# Mutating a nanobody against a DinB-like domain-containing protein from Chitinophaga

Target sequence: MLLAEGGNNSLLQGVTINENLFKESDKWFVMELLKWSERHFQFGYTPAYIPFFIERLRATAPRLDEMTVLVSEDLMEIREGGKWSVKEHIGHLSDIEILHDSRLEDLQSGHELRPGDPDNKATWAAHYNQYPINEMIYHFRQLRDNFIKRVEHFPVAVLEKKSLHPRLGQELSLADFLYFVAEHDNHHLTFIAALLRPYLP

Starting nanobody, numbered sequentially along the chain: QVQLQESGGGLVQAGGSLRLSCAASGSISNIFAMGWYRQAPGKLRELVAAIRPGLPPIYADSVKGRFTISRDNAKNTVYLQMNSLKAEDTAVYYCNAKTYIGLLRDDYWGQGTQVTVSS

Folding the sequences together gives this model.
Amino acid sequence: MLLAEGGNNSLLQGVTINENLFKESDKWFVMELLKWSERHFQFGYTPAYIPFFIERLRATAPRLDEMTVLVSEDLMEIREGGKWSVKEHIGHLSDIEILHDSRLEDLQSGHELRPGDPDNKATWAAHYNQYPINEMIYHFRQLRDNFIKRVEHFPVAVLEKKSLHPRLGQELSLADFLYFVAEHDNHHLTFIAALLRPYLP
Amino acid sequence: QVQLQESGGGLVQAGGSLRLSCAASGSISNIFAMGWYRQAPGKLRELVAAIRPGLPPIYADSVKGRFTISRDNAKNTVYLQMNSLKAEDTAVYYCNAKTYIGLLRDDYWGQGTQVTVSS
């Protein structure tokens, strides 16, 4: 039961698609959202895709800013059912950026990607509900800008090197990794949007 | 820094009207949005209406068709015309202004003005 601590590893409690949920609600946000750990990926992007994925990565912080600009602070601190608040999702994006940044070194060398923390202990320990949303988004934006700068200076000679993702069991290049990061951003944006939708016009 | 001065709250019977005013002063050139929020006892502070230059006003679903936000640019003042008031509109109403300085967004709040709708 207690795998609902705001991480993707809180999973697999027998949730099935319930056709009655669709009939009882016209709103998509009451559906159970796919867990990150259940995502499957098709990799194989060439370096030609890198600029397109960079623009997705560049857009995350502005999107967070627009989604939250009219929302009161206390609304963004609500935990429903032991799940993360809006602030905790945003804080998690900052926590995981440290991992993304370190994995650029693994990709450059062709070494296996270092693993993440499936329990997201850093997110829970940070107490993100105590921080102002504007400072949290500003902090994430600074981390992401630095990550993008490092990507833009990635050595050309190693752009097609591949590293094994240990959880997925798949090899991925820098292009694939940027796609994976962009999809992770979208996962949390989707959860944030679902949390905010009942309170926005 | 931005200072906000609210006025216009009070007691009114259901079905009546009130007009709230909020004048902004100080570093107003960085303001990109102004609006009204409200908070009833035991409830969260919620958006009522917001206005951004060049964009249509935004309203909470609960007030659409009854409330109108407008702005007098010469006075740097926003107004909330509240018509057909209901008991559920009873709350403290807060004026808000939002600024950007570089990448940093800030909020400024008025002290709040009580609106009480008697049934």

All structures and binding effects described here were predicted by computation, and none was measured.

## 1. A50→G and D106→P

The first variant combined A50→G in CDR2 with D106→P in CDR3 and scored far below the starting design, which remained the running best. The binder's A50 had rested against target L70, and its D106 had hydrogen-bonded to target N134. The variant could not be placed reliably on the target. Glycine removes a methyl group, while proline removes a polar side chain and constrains the backbone, so either could have been responsible.

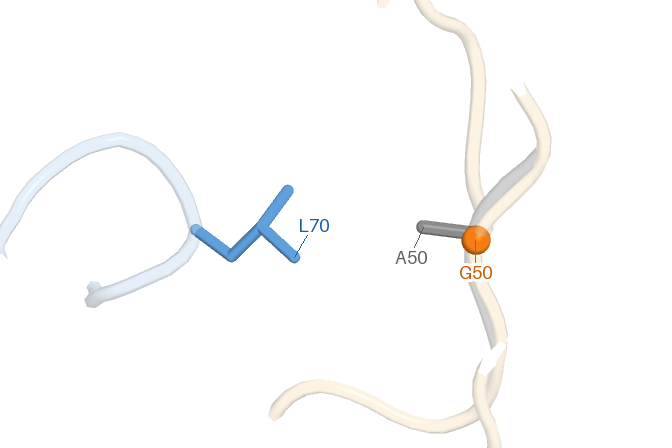
A50→G beside target L70, overlaid on the earlier pose, with the old side chain in gray, the new in orange and target residues in blue. Throughout, dashed lines are the polar contacts of just the one model drawn; only those that persist from model to model count as bonds in the text.

## 2. S29→F and L103→Y

With S29→F in CDR1 and L103→Y in CDR3, the nanobody was expected to be a much weaker binder. Its S29 had made no consistent contact, whereas L103 had lain against target Y138 and R141. No dependable binding pose emerged. Tyrosine may have been too bulky for that spot, though the newly introduced phenylalanine could also have disturbed CDR1.

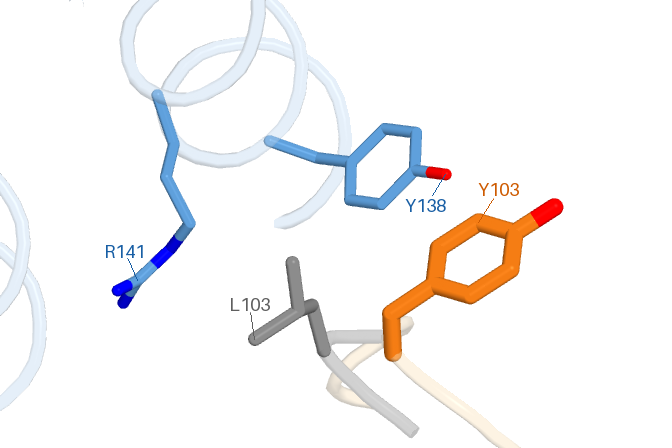
L103→Y superimposed on the earlier pose, with target Y138 and R141.

## 3. Y100→N

Alone, Y100→N in CDR3 ranked far worse than the running best. The tyrosine had formed a hydrogen bond with target D65, and its replacement left the binding pose uncertain. Asparagine can also donate hydrogen bonds, but it is much shorter and probably could not span the distance.

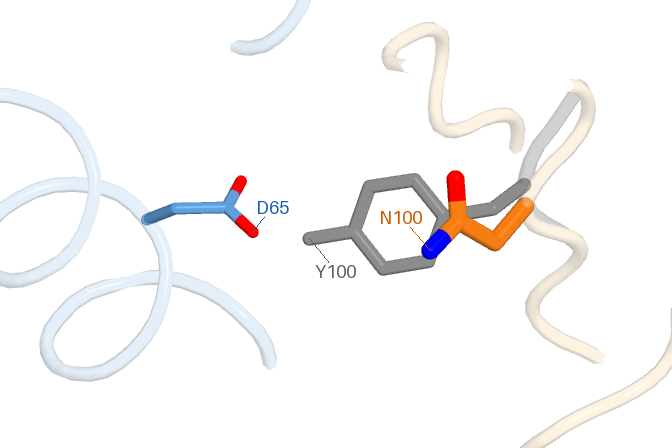
Y100→N near target D65, overlaid on the earlier pose.

## 4. L104→M

The CDR3 mutation L104→M scored above the starting design and became the running best. Leucine had only grazed target N134 and Y138, but methionine settled against both. Its longer, unbranched side chain presumably reached a surface that leucine could not cover, and sulfur often pairs well with aromatic rings.

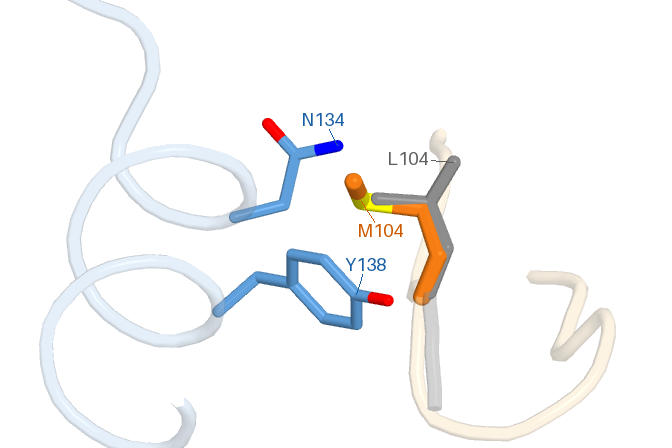
L104→M with target N134 and Y138.

## 5. Y59→R and R105→K

Pairing Y59→R in CDR2 with R105→K in CDR3 gave a variant far inferior by the score. The binder's Y59 had merely brushed target P201, but R105 was deeply involved. It formed a salt bridge with target D65, hydrogen-bonded to the D65 backbone and to T68, leaned on V69, and used its own backbone to bond with target N134.

The variant had no trustworthy pose. Lysine keeps the charge but lacks arginine's flat, multi-donor guanidinium group, which makes it the likelier cause, although the mutations were not separated.

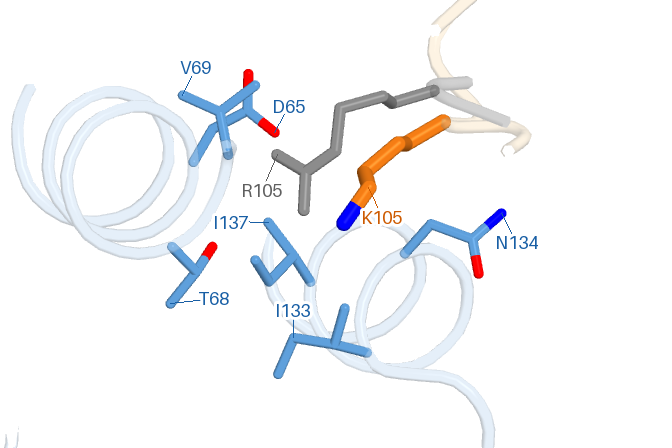
R105→K superimposed on the earlier pose, among target D65, T68, V69, I133, N134 and I137.

## 6. L103→D and D106→L

Two CDR3 mutations, L103→D and D106→L, together ranked better and joined M104 in the running best. Like the leucine before it, the binder's D103 lay against target Y138 and R141, but it also brought a negative charge close to target D145. The new L106 gave up the hydrogen bond to target N134 and made only glancing contact.

These contacts did not explain the gain. The positive charge of target R141 may have offset the repulsion from D145, but neither mutation could be credited alone.

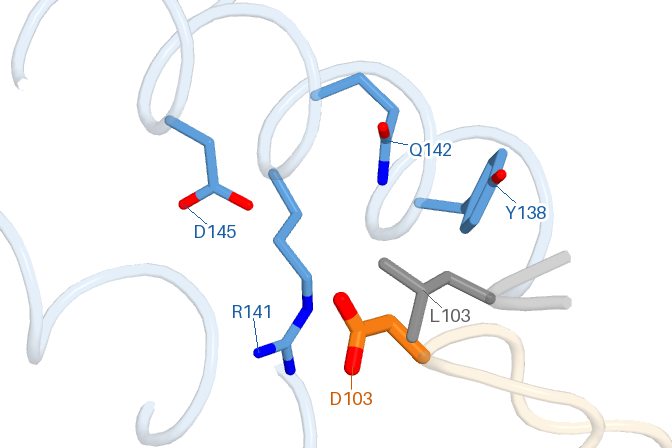
L103→D with target Y138, R141, Q142 and D145.

## 7. F32→A and K98→R

The variant carrying F32→A in CDR1 and K98→R in CDR3 was expected to be a far weaker binder. Both original residues had touched target V69. The lysine had also hydrogen-bonded to the V69 backbone and lain alongside target L70. No convincing pose was found after the change. Alanine would strip away the aromatic cover over V69, and arginine's broader tip might not fit where lysine did.

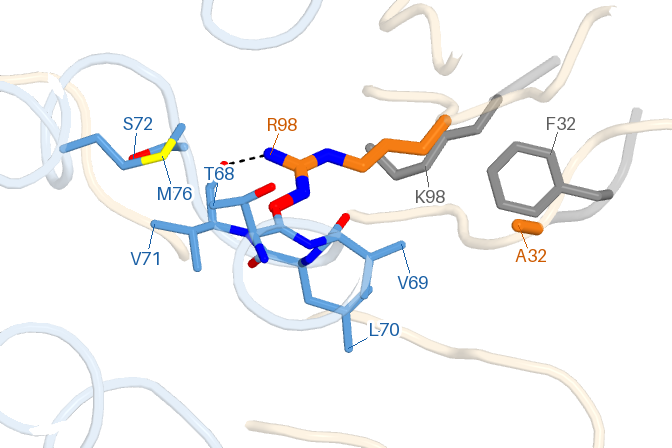
K98→R and F32→A with target T68, V69, L70, V71, S72 and M76.

## 8. I58→V and I101→E

I58→V in CDR2 and I101→E in CDR3 proved superior by the score, and both entered the running best. Valine, a slightly smaller branched hydrophobe, preserved isoleucine's contacts with target L70 and P201. Binder position 101 had no lasting contact before or after. Glutamate may suit a solvent-facing position better than isoleucine, but the contacts revealed neither why the pair helped nor which mutation mattered.

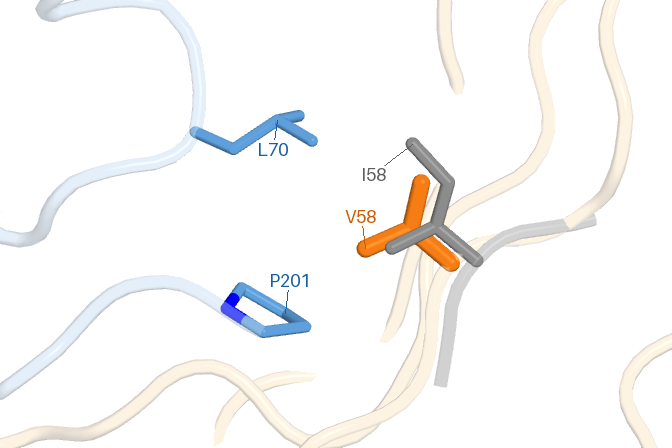
I58→V beside target L70 and P201.

## 9. F32→N and R105→L

Combining F32→N in CDR1 with R105→L in CDR3 scored far below the running best, and the pose became unreliable. Both binder positions had touched target V69. Asparagine is a small, polar substitute for a ring covering a hydrophobic residue, and leucine cannot supply arginine's salt bridge to target D65 or its side-chain hydrogen bonds. Either loss might have been enough.

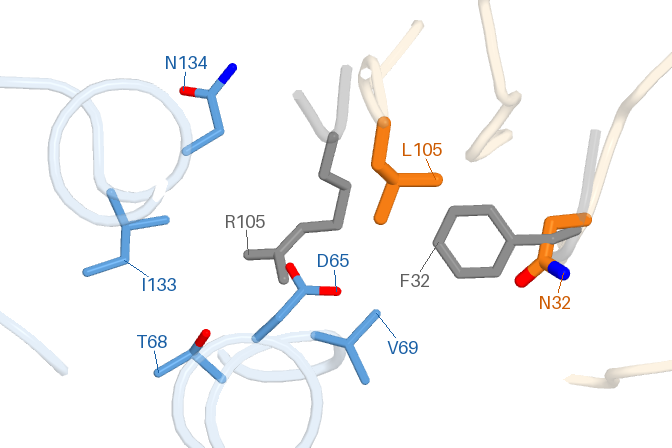
R105→L and F32→N overlaid on the earlier pose, with target D65, T68, V69, I133 and N134.

## 10. I28→T

I28→T in CDR1 ranked about level with the running best and was not kept. Neither isoleucine nor threonine engaged the target consistently, which probably explains why a more polar side chain made so little difference.

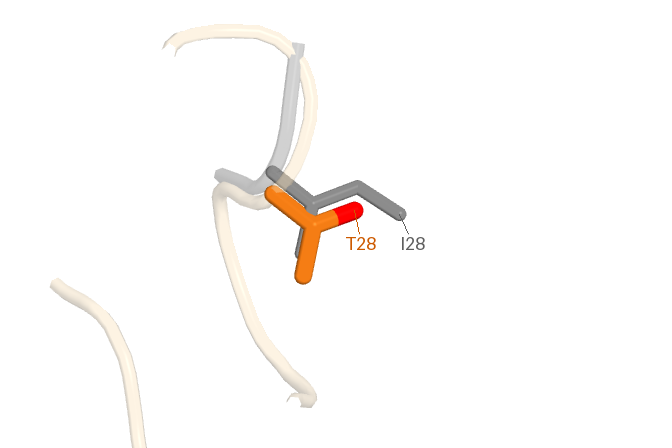
I28→T, with no target residue near enough to be drawn.

## 11. V58→A and K98→V

V58→A in CDR2 together with K98→V in CDR3 ranked much worse. The binder's V58 had nestled against target L70 and P201, while K98 had touched target V69 and bonded to its backbone. The prediction did not settle on a credible pose. Both mutations shortened a contacting side chain, so alanine may have left a gap, and valine had no amino group to replace lysine's.

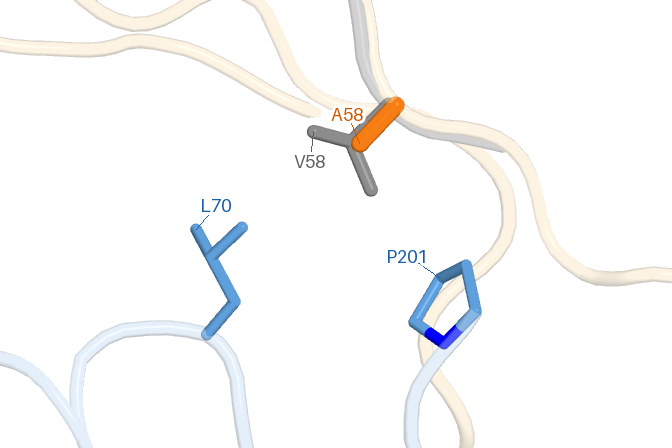
V58→A superimposed on the earlier pose, next to target L70 and P201.

## 12. R105→Y

On its own, R105→Y in CDR3 was far inferior by the score, and no reliable complex was obtained. This variant isolated the arginine's position. Tyrosine is large and can hydrogen-bond, but it is neutral and rigid, so it probably could not reproduce the network with target D65 and T68.

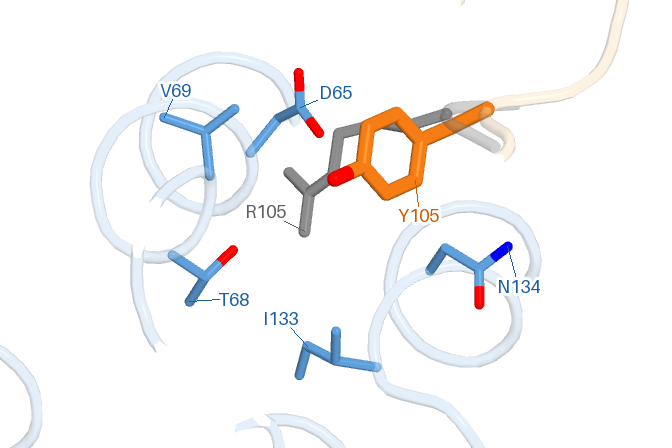
R105→Y overlaid on the earlier pose, among target D65, T68, V69, I133 and N134.

## 13. R52→K and R105→K

Making both R52→K in CDR2 and R105→K in CDR3 produced what was expected to be a much weaker binder. The arginines had formed salt bridges with target E66 and D65, respectively. Although both charges were conserved, the pose was left in doubt. This suggested that arginine's reach and hydrogen-bonding geometry mattered at one or both positions, consistent with the earlier variant containing K105.

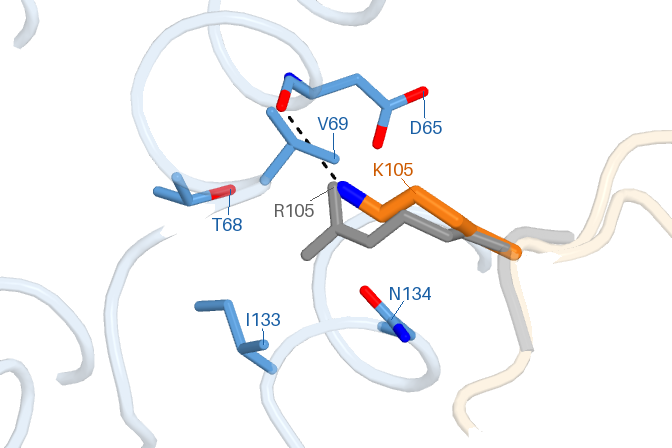
R105→K with target D65, T68, V69, I133 and N134.

## 14. A50→E and D103→S

The pair A50→E in CDR2 and D103→S in CDR3 scored far below the running best and yielded no firm pose. Glutamate would put a larger, charged group where alanine had met the hydrophobic target L70. Serine would relieve the like-charge approach to target D145 but offer less surface to Y138 and R141. The glutamate seemed the more disruptive change, though it was not tested alone.

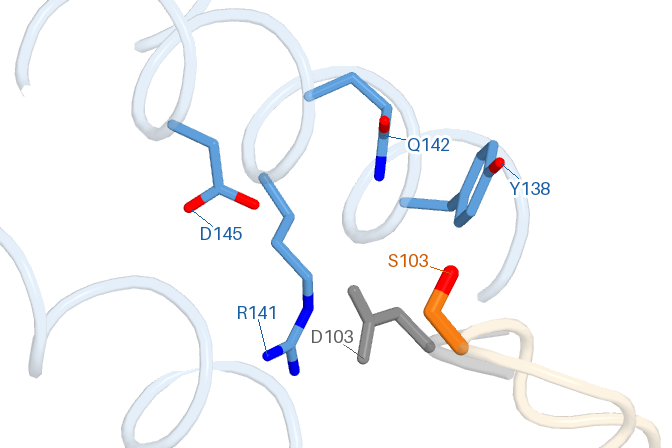
D103→S superimposed on the earlier pose, with target Y138, R141, Q142 and D145.

## 15. Y100→R

Y100→R in CDR3 scored about the same as the running best, so tyrosine stayed. The tyrosine had both leaned on target D65 and hydrogen-bonded to it, and arginine formed a salt bridge there instead. Taken with the asparagine variant, this suggested that the position needed a donor long enough to reach D65, with no evident benefit from added charge.

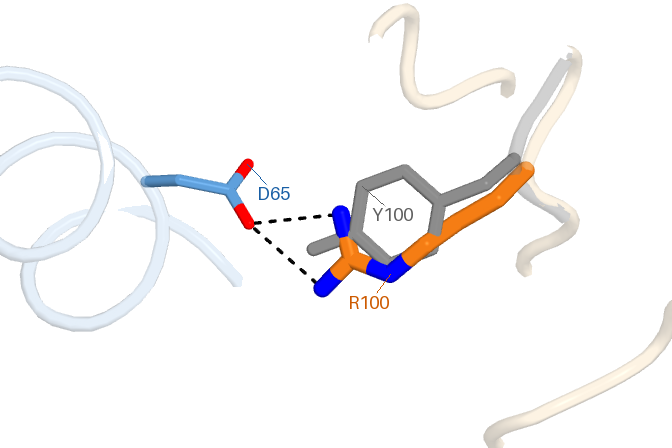
Y100→R beside target D65.

## 16. Y100→F and D103→P

The CDR3 mutations Y100→F and D103→P ranked far worse and were not adopted. Without the hydroxyl, the binder's F100 lost steady contact with the target, including the bond to D65. Its P103 still touched target Y138 but no longer R141. The charge conflict with target D145 also disappeared, which evidently did not compensate. The missing donor fitted the other results at position 100, but proline may also have distorted the loop.

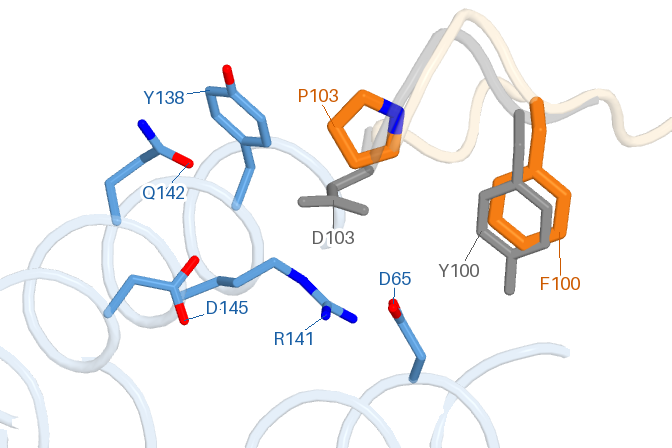
D103→P and Y100→F with target D65, Y138, R141, Q142 and D145.

## The final design

The best design overall was variant 8, which carried I58→V, I101→E, L103→D, L104→M and D106→L. It ranked far better than the starting nanobody, and its interface was predicted with moderate confidence.

Final sequence: QVQLQESGGGLVQAGGSLRLSCAASGSISNIFAMGWYRQAPGKLRELVAAIRPGLPPVYADSVKGRFTISRDNAKNTVYLQMNSLKAEDTAVYYCNAKTYEGDMRLDYWGQGTQVTVSS

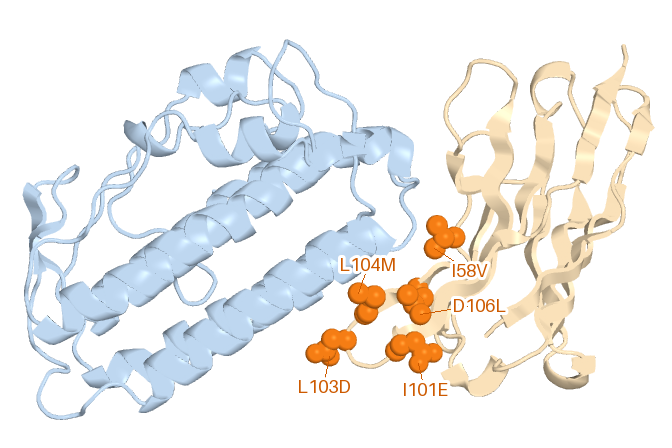
The whole final complex, with the target in pale blue, the binder in pale orange and the side chains that differ from the start as orange spheres.

## What this target wants from a binder

The predictions favored long hydrogen-bond donors facing the target's acidic helix. Binder R105 bridged target D65 and T68, and every variant replacing it fell sharply. Binder position 100 reached D65 with either tyrosine or arginine, and R52 paired with target E66.

Around target V69 and L70, the predictions favored keeping the binder's aromatic F32, small A50, branched hydrophobe at 58 and backbone-bonding K98, though these were only changed in pairs. Framework residues, never mutated, completed the patch: Y37 and L47 met target L70, R45 bonded to target S72, and L44 covered target D74, L75 and I78.

On the neighboring helix, methionine at binder position 104 gave the only gain traceable to a single mutation, and it finally lay against target E135 and Y138. Leucine or aspartate at 103 could contact target Y138 and R141, and the hydrogen bond from binder D106 appeared dispensable.

The predictions argued against replacing R105, even with lysine, and against a short or nonpolar residue at 100. More tentatively, they disfavored shrinking the cover over target V69 and L70, placing a charge at binder position 50, or introducing proline into CDR3.